**Point mutations in a nanobody directed at an HMA domain-containing protein from Bacteroidota**

Target, HMA domain-containing protein: MAQQIKLKTNVKCGACVTAITPAMNALNASHWEVDLKSPDRILTVEGETAAAEIMAALEKSGYKGESI
Starting nanobody, numbered sequentially along the chain: QVKLEESGGGLVQAGGSLRLSCAASGRSLDDYDYGWFRQTPGKERELVAAISSSGDYTHYADSVKGRFTISRDNAKSTVYLQMNSLKPEDTAVYYCAAVNEENLKEYWGPGTQVTVSS

Backbone model:
Amino acid sequence: MAQQIKLKTNVKCGACVTAITPAMNALNASHWEVDLKSPDRILTVEGETAAAEIMAALEKSGYKGESI
Amino acid sequence: QVKLEESGGGLVQAGGSLRLSCAASGRSLDDYDYGWFRQTPGKERELVAAISSSGDYTHYADSVKGRFTISRDNAKSTVYLQMNSLKPEDTAVYYCAAVNEENLKEYWGPGTQVTVSS
Repeated sequence: MAQQIKLKTNVKCGACVTAITPAMNALNASHWEVDLKSPDRILTVEGETAAAEIMAALEKSGYKGESI
Repeated sequence: QVKLEESGGGLVQAGGSLRLSCAASGRSLDDYDYGWFRQTPGKERELVAAISSSGDYTHYADSVKGRFTISRDNAKSTVYLQMNSLKPEDTAVYYCAAVNEENLKEYWGPGTQVTVSS
């Protein structure tokens, strides 16, 4: 039911998380978070959201994601 | 608590320059990432530039790359946005935001108007 997708990102800091939030909140996801302490800035998304939609949301906000 | 106040906005001709300042008080800058955001009426706020708490990482919106520079001066508890080669499209209210990396709590200034005439 809920699925978990992880992407490597270039989200670098808390203000960057703020910047992506409107696009990420528009996704059909039950939860999302960015691990700012990881070197790869791993974005985890839970719910019925495809990796392509997540990557598009990041691109809309000026960032990039890479499927793991 | 962090209190933020922007300054340096105003009216400028296209091709001109402005430097915005964001003065922070209440807590140390060392714990916070900073961003400059801008908003025009009827649109969502957009990120213009971001700088990490260490200063090691910066990010710029594509529309401002090469024209705007974000910097921070921890001794003065101030974050700057140097805006060069201004265009009418840069007209907006500019907001400074401080974001705690540990809990993502956001603090925002009241905003400063920048108007670029052609």

The structures are computed models, and whether a mutation strengthens, weakens or preserves binding was likewise judged by computation, not by measurement.

Mutant 1. The starting nanobody, the first current lead, receives L104Q and E106T, both in CDR3. L104 packs against V17 of the target, while E106 hydrogen-bonds to T18 and packs on it. With L104Q and E106T, the overall complex is predicted to be about as tightly bound as before. In the model, Q104 keeps the contact with V17 and adds hydrogen bonds to T18 and to the backbone of G14, and T106 retains both the hydrogen bond and the packing at T18. The added polar contacts may simply offset the loss of a greasy leucine side chain. The current lead is unchanged, and neither mutation is carried forward.

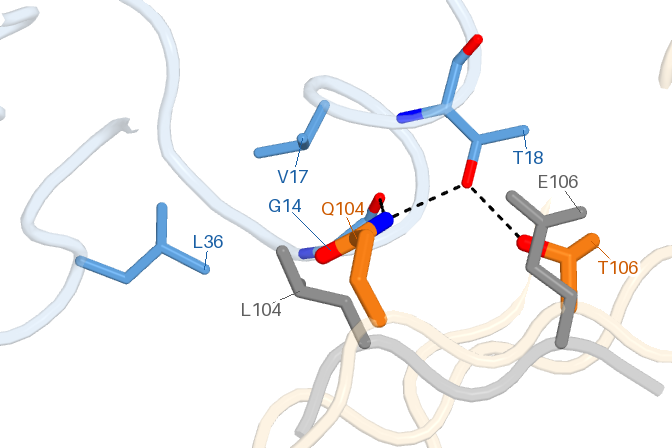
Close-up of L104Q and E106T with target residues G14, V17, T18 and L36; the old side chains are gray, the new ones orange and the target's residues blue. Dashes in these pictures mark polar contacts in a single prediction; only those that persist from model to model count as bonds in the text.

Mutant 2. Y57D in CDR2 is combined with E106P in CDR3. Y57 packs on K12 of the target, and E106 both hydrogen-bonds to and packs on T18. For the Y57D and E106P variant, the interface with the target is predicted to bind better. D57 now forms a salt bridge with R41, P106 still packs on T18 without the hydrogen bond, and the binder's H59 gains a contact with C16. A likely contribution is the acidic side chain placed near a basic part of the target, although the two mutations were not separated. Both are carried forward, and this mutant becomes the current lead.

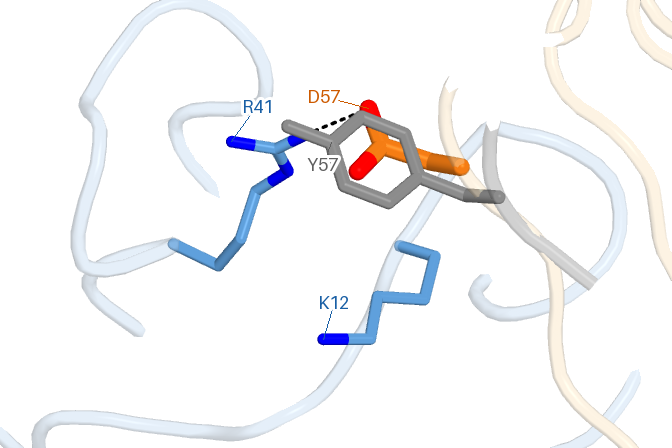
Close-up of Y57D with target residues K12 and R41.

Mutant 3. T58L in CDR2 is paired with P106F in CDR3. T58 makes only slight contact with K12, whereas P106 packs on T18. Once T58L and P106F are introduced, the binder is predicted to become a far weaker one. The model does not settle on a reliable binding arrangement, so no new contacts can be read for either residue. One possible reason is size: phenylalanine is much bulkier than the proline it replaces beside T18. The current lead stays as it was.

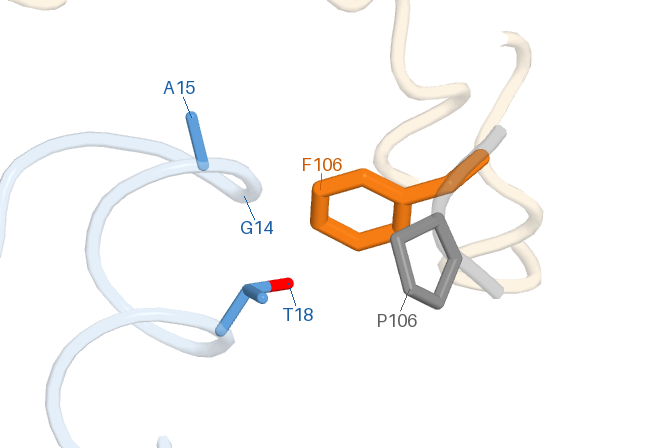
Close-up of P106F with target residues G14, A15 and T18.

Mutant 4. Two CDR2 positions change together, S52Y and H59F. S52 lightly grazes C13 of the target, and H59 packs on K12, C16 and Y63. Should the binder carry S52Y and H59F, its affinity for the target is expected to fall. This happens despite new packing: Y52 reaches K12 and C13, and the framework residues F37 and L47 pick up A15, with L47 also touching C16. F59 keeps C16 and Y63 but loses K12, and the salt bridge between D57 and R41 disappears. Loss of that charge pairing may outweigh the extra packing. The current lead is retained.

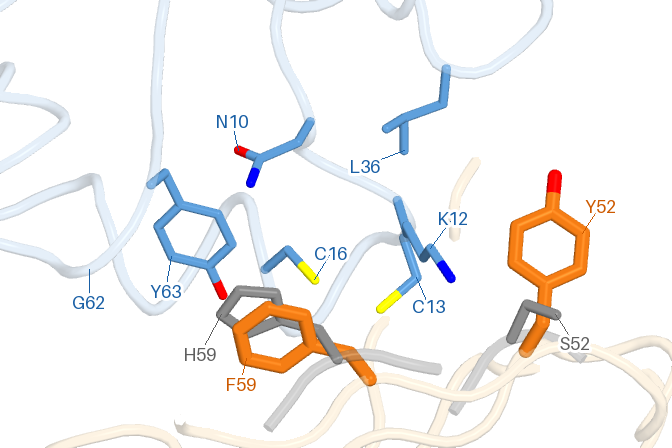
Close-up of H59F and S52Y with target residues N10, K12, C13, C16, L36, G62 and Y63.

Mutant 5. Y34M in CDR1 is tested with S52L in CDR2. Y34 sits at the edge of contact with A15, and S52 does the same with C13. In short, Y34M and S52L push predicted binding downward. M34 remains at the margin of A15, while L52 packs on C13. D57 exchanges its salt bridge with R41 for one with K12, and H59 gains a hydrogen bond to Y63. The interface therefore gains contacts as well as losing one, and the contacts alone do not explain the result; the displaced R41 pairing is a plausible factor. Neither mutation is kept.

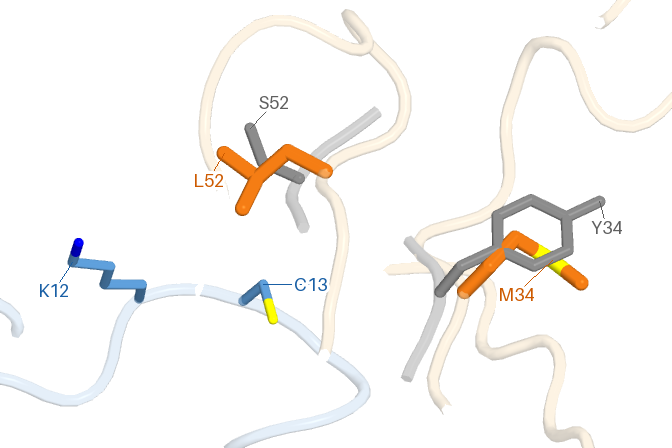
Close-up of S52L and Y34M with target residues K12 and C13.

Mutant 6. D33G in CDR1 is joined by S52W in CDR2. D33 packs on C13 and G14 and hydrogen-bonds to the backbone of G14; S52 only brushes C13. The D33G and S52W variant, set against the current lead, is predicted to be a far weaker binder of the target. G33 has no lasting contact with the target. W52 packs broadly on K12, C13 and L36, L47 gains C16, and D57 adds a salt bridge with K12, but E101 in CDR3 no longer packs on L36. Glycine has no side chain with which to replace the aspartate's hydrogen bond, which probably matters here. The current lead stands.

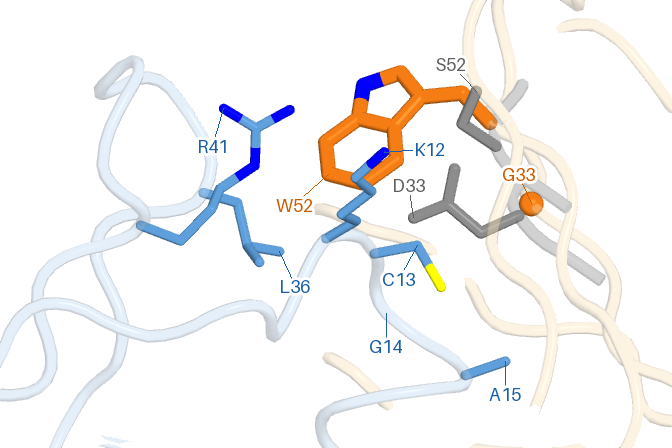
Close-up of S52W and D33G with target residues K12, C13, G14, A15, L36 and R41.

Mutant 7. S52F in CDR2 accompanies V99Q in CDR3. S52 has marginal contact with C13, and V99 packs on G14. With S52F and V99Q, the overall complex is predicted to be far more loosely bound. No dependable placement of the binder emerges, leaving the fate of both contacts unknown. V99Q exchanges a compact hydrophobic side chain for a longer polar one, which may suit the surface at G14 poorly, but S52F could be equally responsible. The current lead is not replaced.

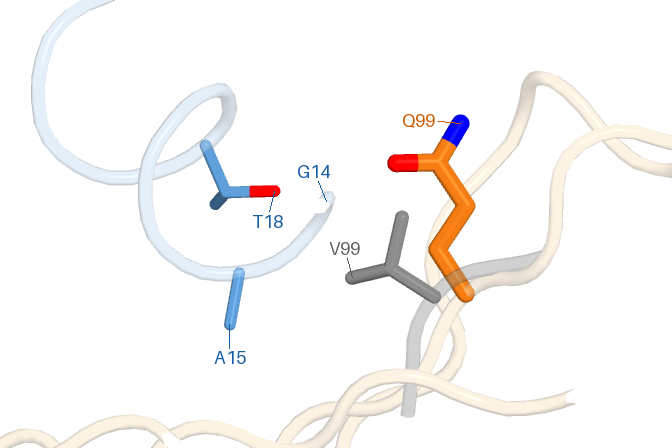
Close-up of V99Q, with the variant laid onto the earlier design's pose, and target residues G14, A15 and T18.

Mutant 8. Y34M in CDR1 is combined with I51M in CDR2. Y34 lies at the fringe of contact with A15, and I51 is similarly peripheral to C13. For the Y34M and I51M variant, the interface with the target is predicted to bind better. Both methionines make the same slight contacts as the residues they replace, and no other contact changes. The contacts thus offer no explanation for the gain, and its source cannot be assigned to either mutation. Both are carried forward in the new current lead.

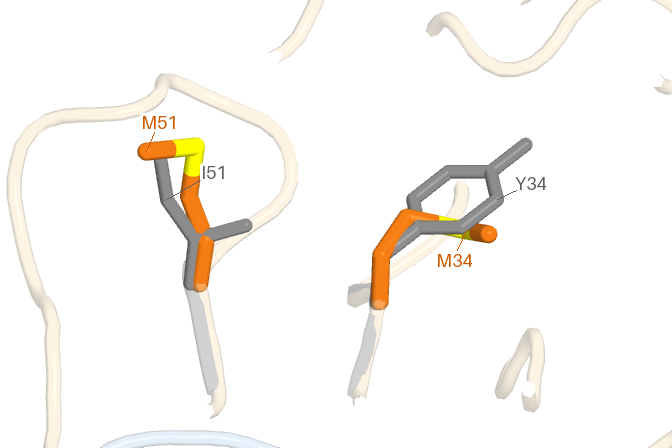
Close-up of Y34M and I51M; no target residue is close enough to be drawn.

Mutant 9. D33E in CDR1 is introduced with H59R in CDR2. D33 packs on C13 and G14 and hydrogen-bonds to the backbone of G14, while H59 packs on C16 and Y63. Once D33E and H59R are introduced, the binder is predicted to become a far weaker one. The modelled complex is too uncertain to show what either new residue touches. H59R brings a positive charge toward a region that already holds the target's K12, so repulsion is one possible cause; the longer acid at position 33 is another change that cannot be excluded. The current lead remains in place.

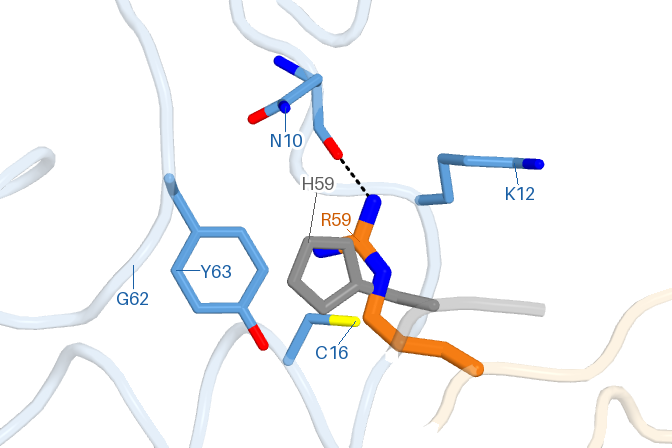
Close-up of H59R with target residues N10, K12, C16, G62 and Y63.

Mutant 10. M34S in CDR1 is tried with S52N in CDR2. M34 has faint contact with A15, and S52 has faint contact with C13. Should the binder carry M34S and S52N, its affinity for the target is expected to fall. S34 and N52 make the same faint contacts as before, and nothing else at the interface is seen to change. The contacts do not account for the loss. M34 and S52 are both retained in the current lead.

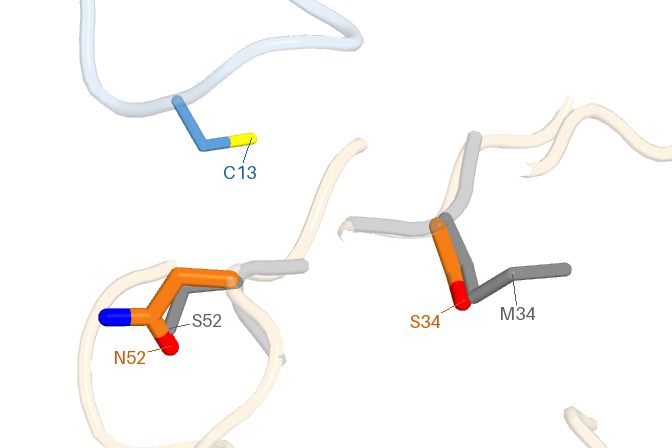
Close-up of M34S and S52N with target residue C13.

Mutant 11. D57E in CDR2 is paired with E101Y in CDR3. D57 forms the salt bridge with R41, and E101 packs on L36. In short, D57E and E101Y push predicted binding downward. E57 preserves the salt bridge, as its matching charge would allow, but Y101 gives up L36 and only skims K37. The lost packing at L36 may therefore contribute, though an effect of the longer acid at position 57 is not ruled out. The current lead keeps D57 and E101.

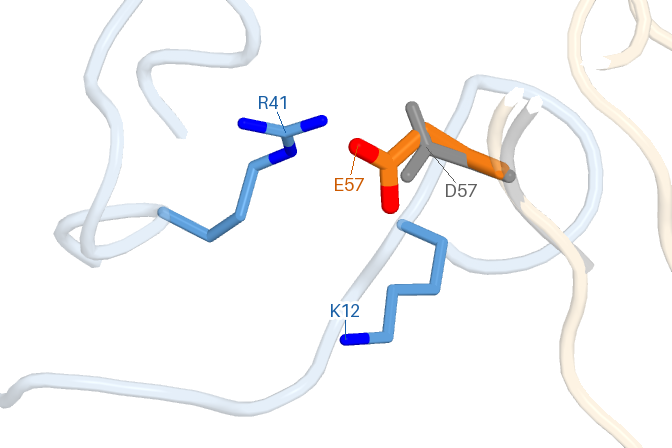
Close-up of D57E with target residues K12 and R41.

Mutant 12. Two CDR2 mutations are made together, S52G and T58I. S52 touches C13 only lightly, and T58 touches K12 only lightly. The S52G and T58I variant, set against the current lead, is predicted to be a stronger binder of the target. G52 and I58 keep those light contacts, while D57 now packs on K12 in addition to bridging R41. Closer approach of an acidic residue to a lysine may help, but which mutation is responsible remains unresolved. Both are carried forward, giving a new current lead.

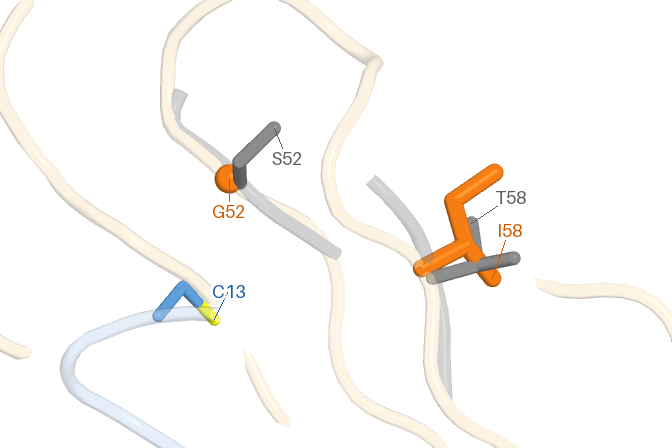
Close-up of S52G and T58I with target residue C13.

Mutant 13. D33T in CDR1 is combined with I58V in CDR2. D33 packs on C13 and G14 and hydrogen-bonds to the backbone of G14; I58 lies at the margin of K12. With D33T and I58V, the overall complex is predicted to be far more loosely bound. The model gives no trustworthy arrangement from which to read new contacts. Threonine lacks aspartate's negative charge, which may weaken the hold on G14, while I58V is a small change whose share is unknown. The current lead is kept.

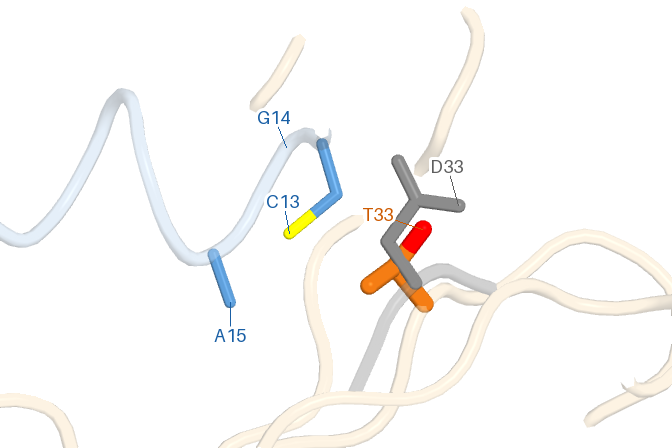
Close-up of D33T with target residues C13, G14 and A15.

Mutant 14. H59Y in CDR2 is joined by P106R in CDR3. H59 packs on K12, C16 and Y63, and P106 packs on T18. For the H59Y and P106R variant, the interface with the target is predicted to bind far worse. Neither new residue can be placed with confidence. P106R puts a long, charged side chain where a compact one packs on T18, a plausible source of trouble, but H59Y may also contribute. Neither mutation enters the current lead.

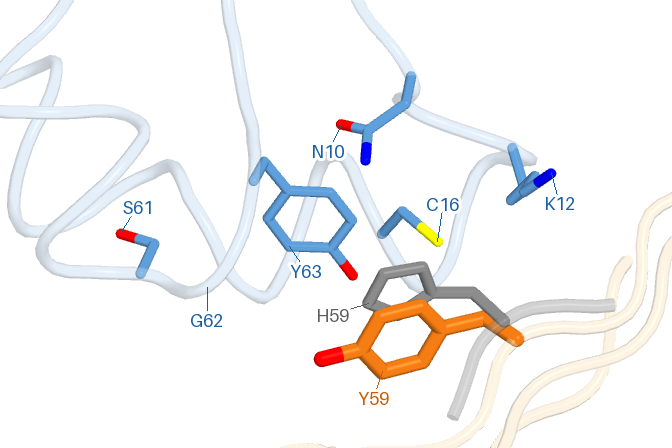
Close-up of H59Y with target residues N10, K12, C16, S61, G62 and Y63.

Mutant 15. G35A in CDR1 is introduced with G52I in CDR2. G35 just reaches A15, and G52 just reaches C13. Once G35A and G52I are introduced, the binder is predicted to become a far weaker one. A35 is still peripheral, and I52 packs on C13. Elsewhere, E44 gains P22, V99 gains A15, and D57 bridges K12 instead of R41; D33 no longer packs on G14, and H59 loses C16. The added bulk at these two glycines may disturb established contacts. The current lead is unchanged.

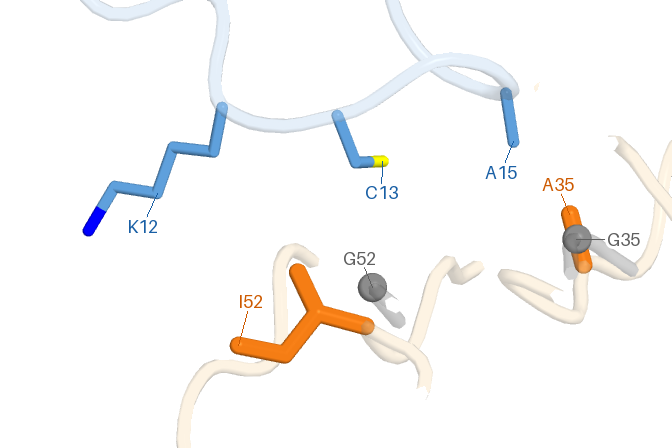
Close-up of G52I and G35A with target residues K12, C13 and A15.

Mutant 16. G52F and I58D are both placed in CDR2. G52 makes slight contact with C13, and I58 makes slight contact with K12. Should the binder carry G52F and I58D, its affinity for the target is expected to fall sharply. F52 packs on K12 and C13, L47 gains Y63, and V99 gains A15, whereas D58 still only grazes K12. D57 again bridges K12 at the expense of R41. The bulky residue at position 52 may favor this exchange, but the role of I58D is not isolated. Neither mutation is adopted.

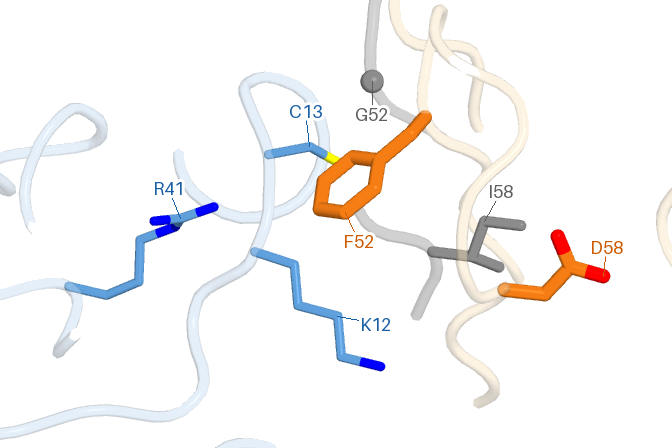
Close-up of G52F and I58D with target residues K12, C13 and R41.

The overall best is mutant 12, which carries Y34M, I51M, S52G, Y57D, T58I and E106P and is predicted to bind far more tightly than the starting nanobody.

Best design: QVKLEESGGGLVQAGGSLRLSCAASGRSLDDYDMGWFRQTPGKERELVAAMGSSGDDIHYADSVKGRFTISRDNAKSTVYLQMNSLKPEDTAVYYCAAVNEENLKPYWGPGTQVTVSS

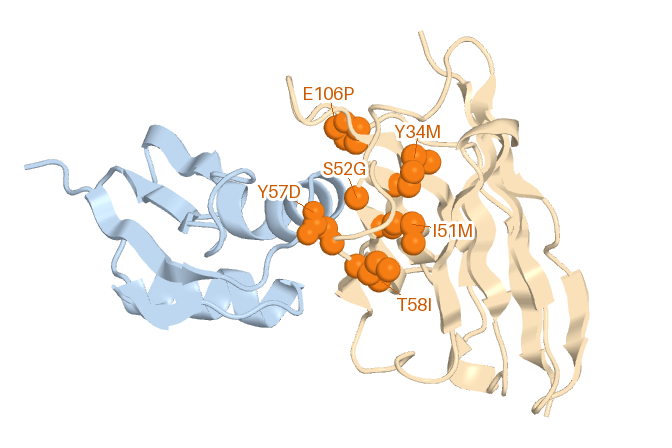
The whole final complex, with the target pale blue, the binder pale orange and the side chains that differ from the start shown as orange spheres.

What this target wants from a binder, as far as the predictions show, is a small acid at two positions. At position 33, aspartate packs on C13 and G14 and hydrogen-bonds to the backbone of G14; the mutants with glycine, glutamate or threonine there are all predicted to be far weaker, though each carries a second mutation. At position 57, aspartate pairs with R41 and lies against K12. Glutamate keeps the R41 bridge, but its only test also loses E101's packing on L36.

The predictions favor little bulk at position 52. Tyrosine, leucine, tryptophan, phenylalanine and isoleucine all appear in weaker mutants, and in most of those with a readable model D57 loses R41. New packing on C13 or K12 is therefore no guarantee of a gain. Asparagine also appears in a weaker mutant, so size may not be the whole story.

Histidine is favored at position 59, against K12, C16 and Y63; phenylalanine, arginine and tyrosine all accompany predicted losses. Position 106 favors a compact residue against T18: proline is in the best design and threonine is tolerated, while phenylalanine and arginine coincide with large losses. V99 on G14 and E101 on L36 are also best left alone, on the evidence of one paired test each. Because every mutant combines two mutations, these preferences remain provisional.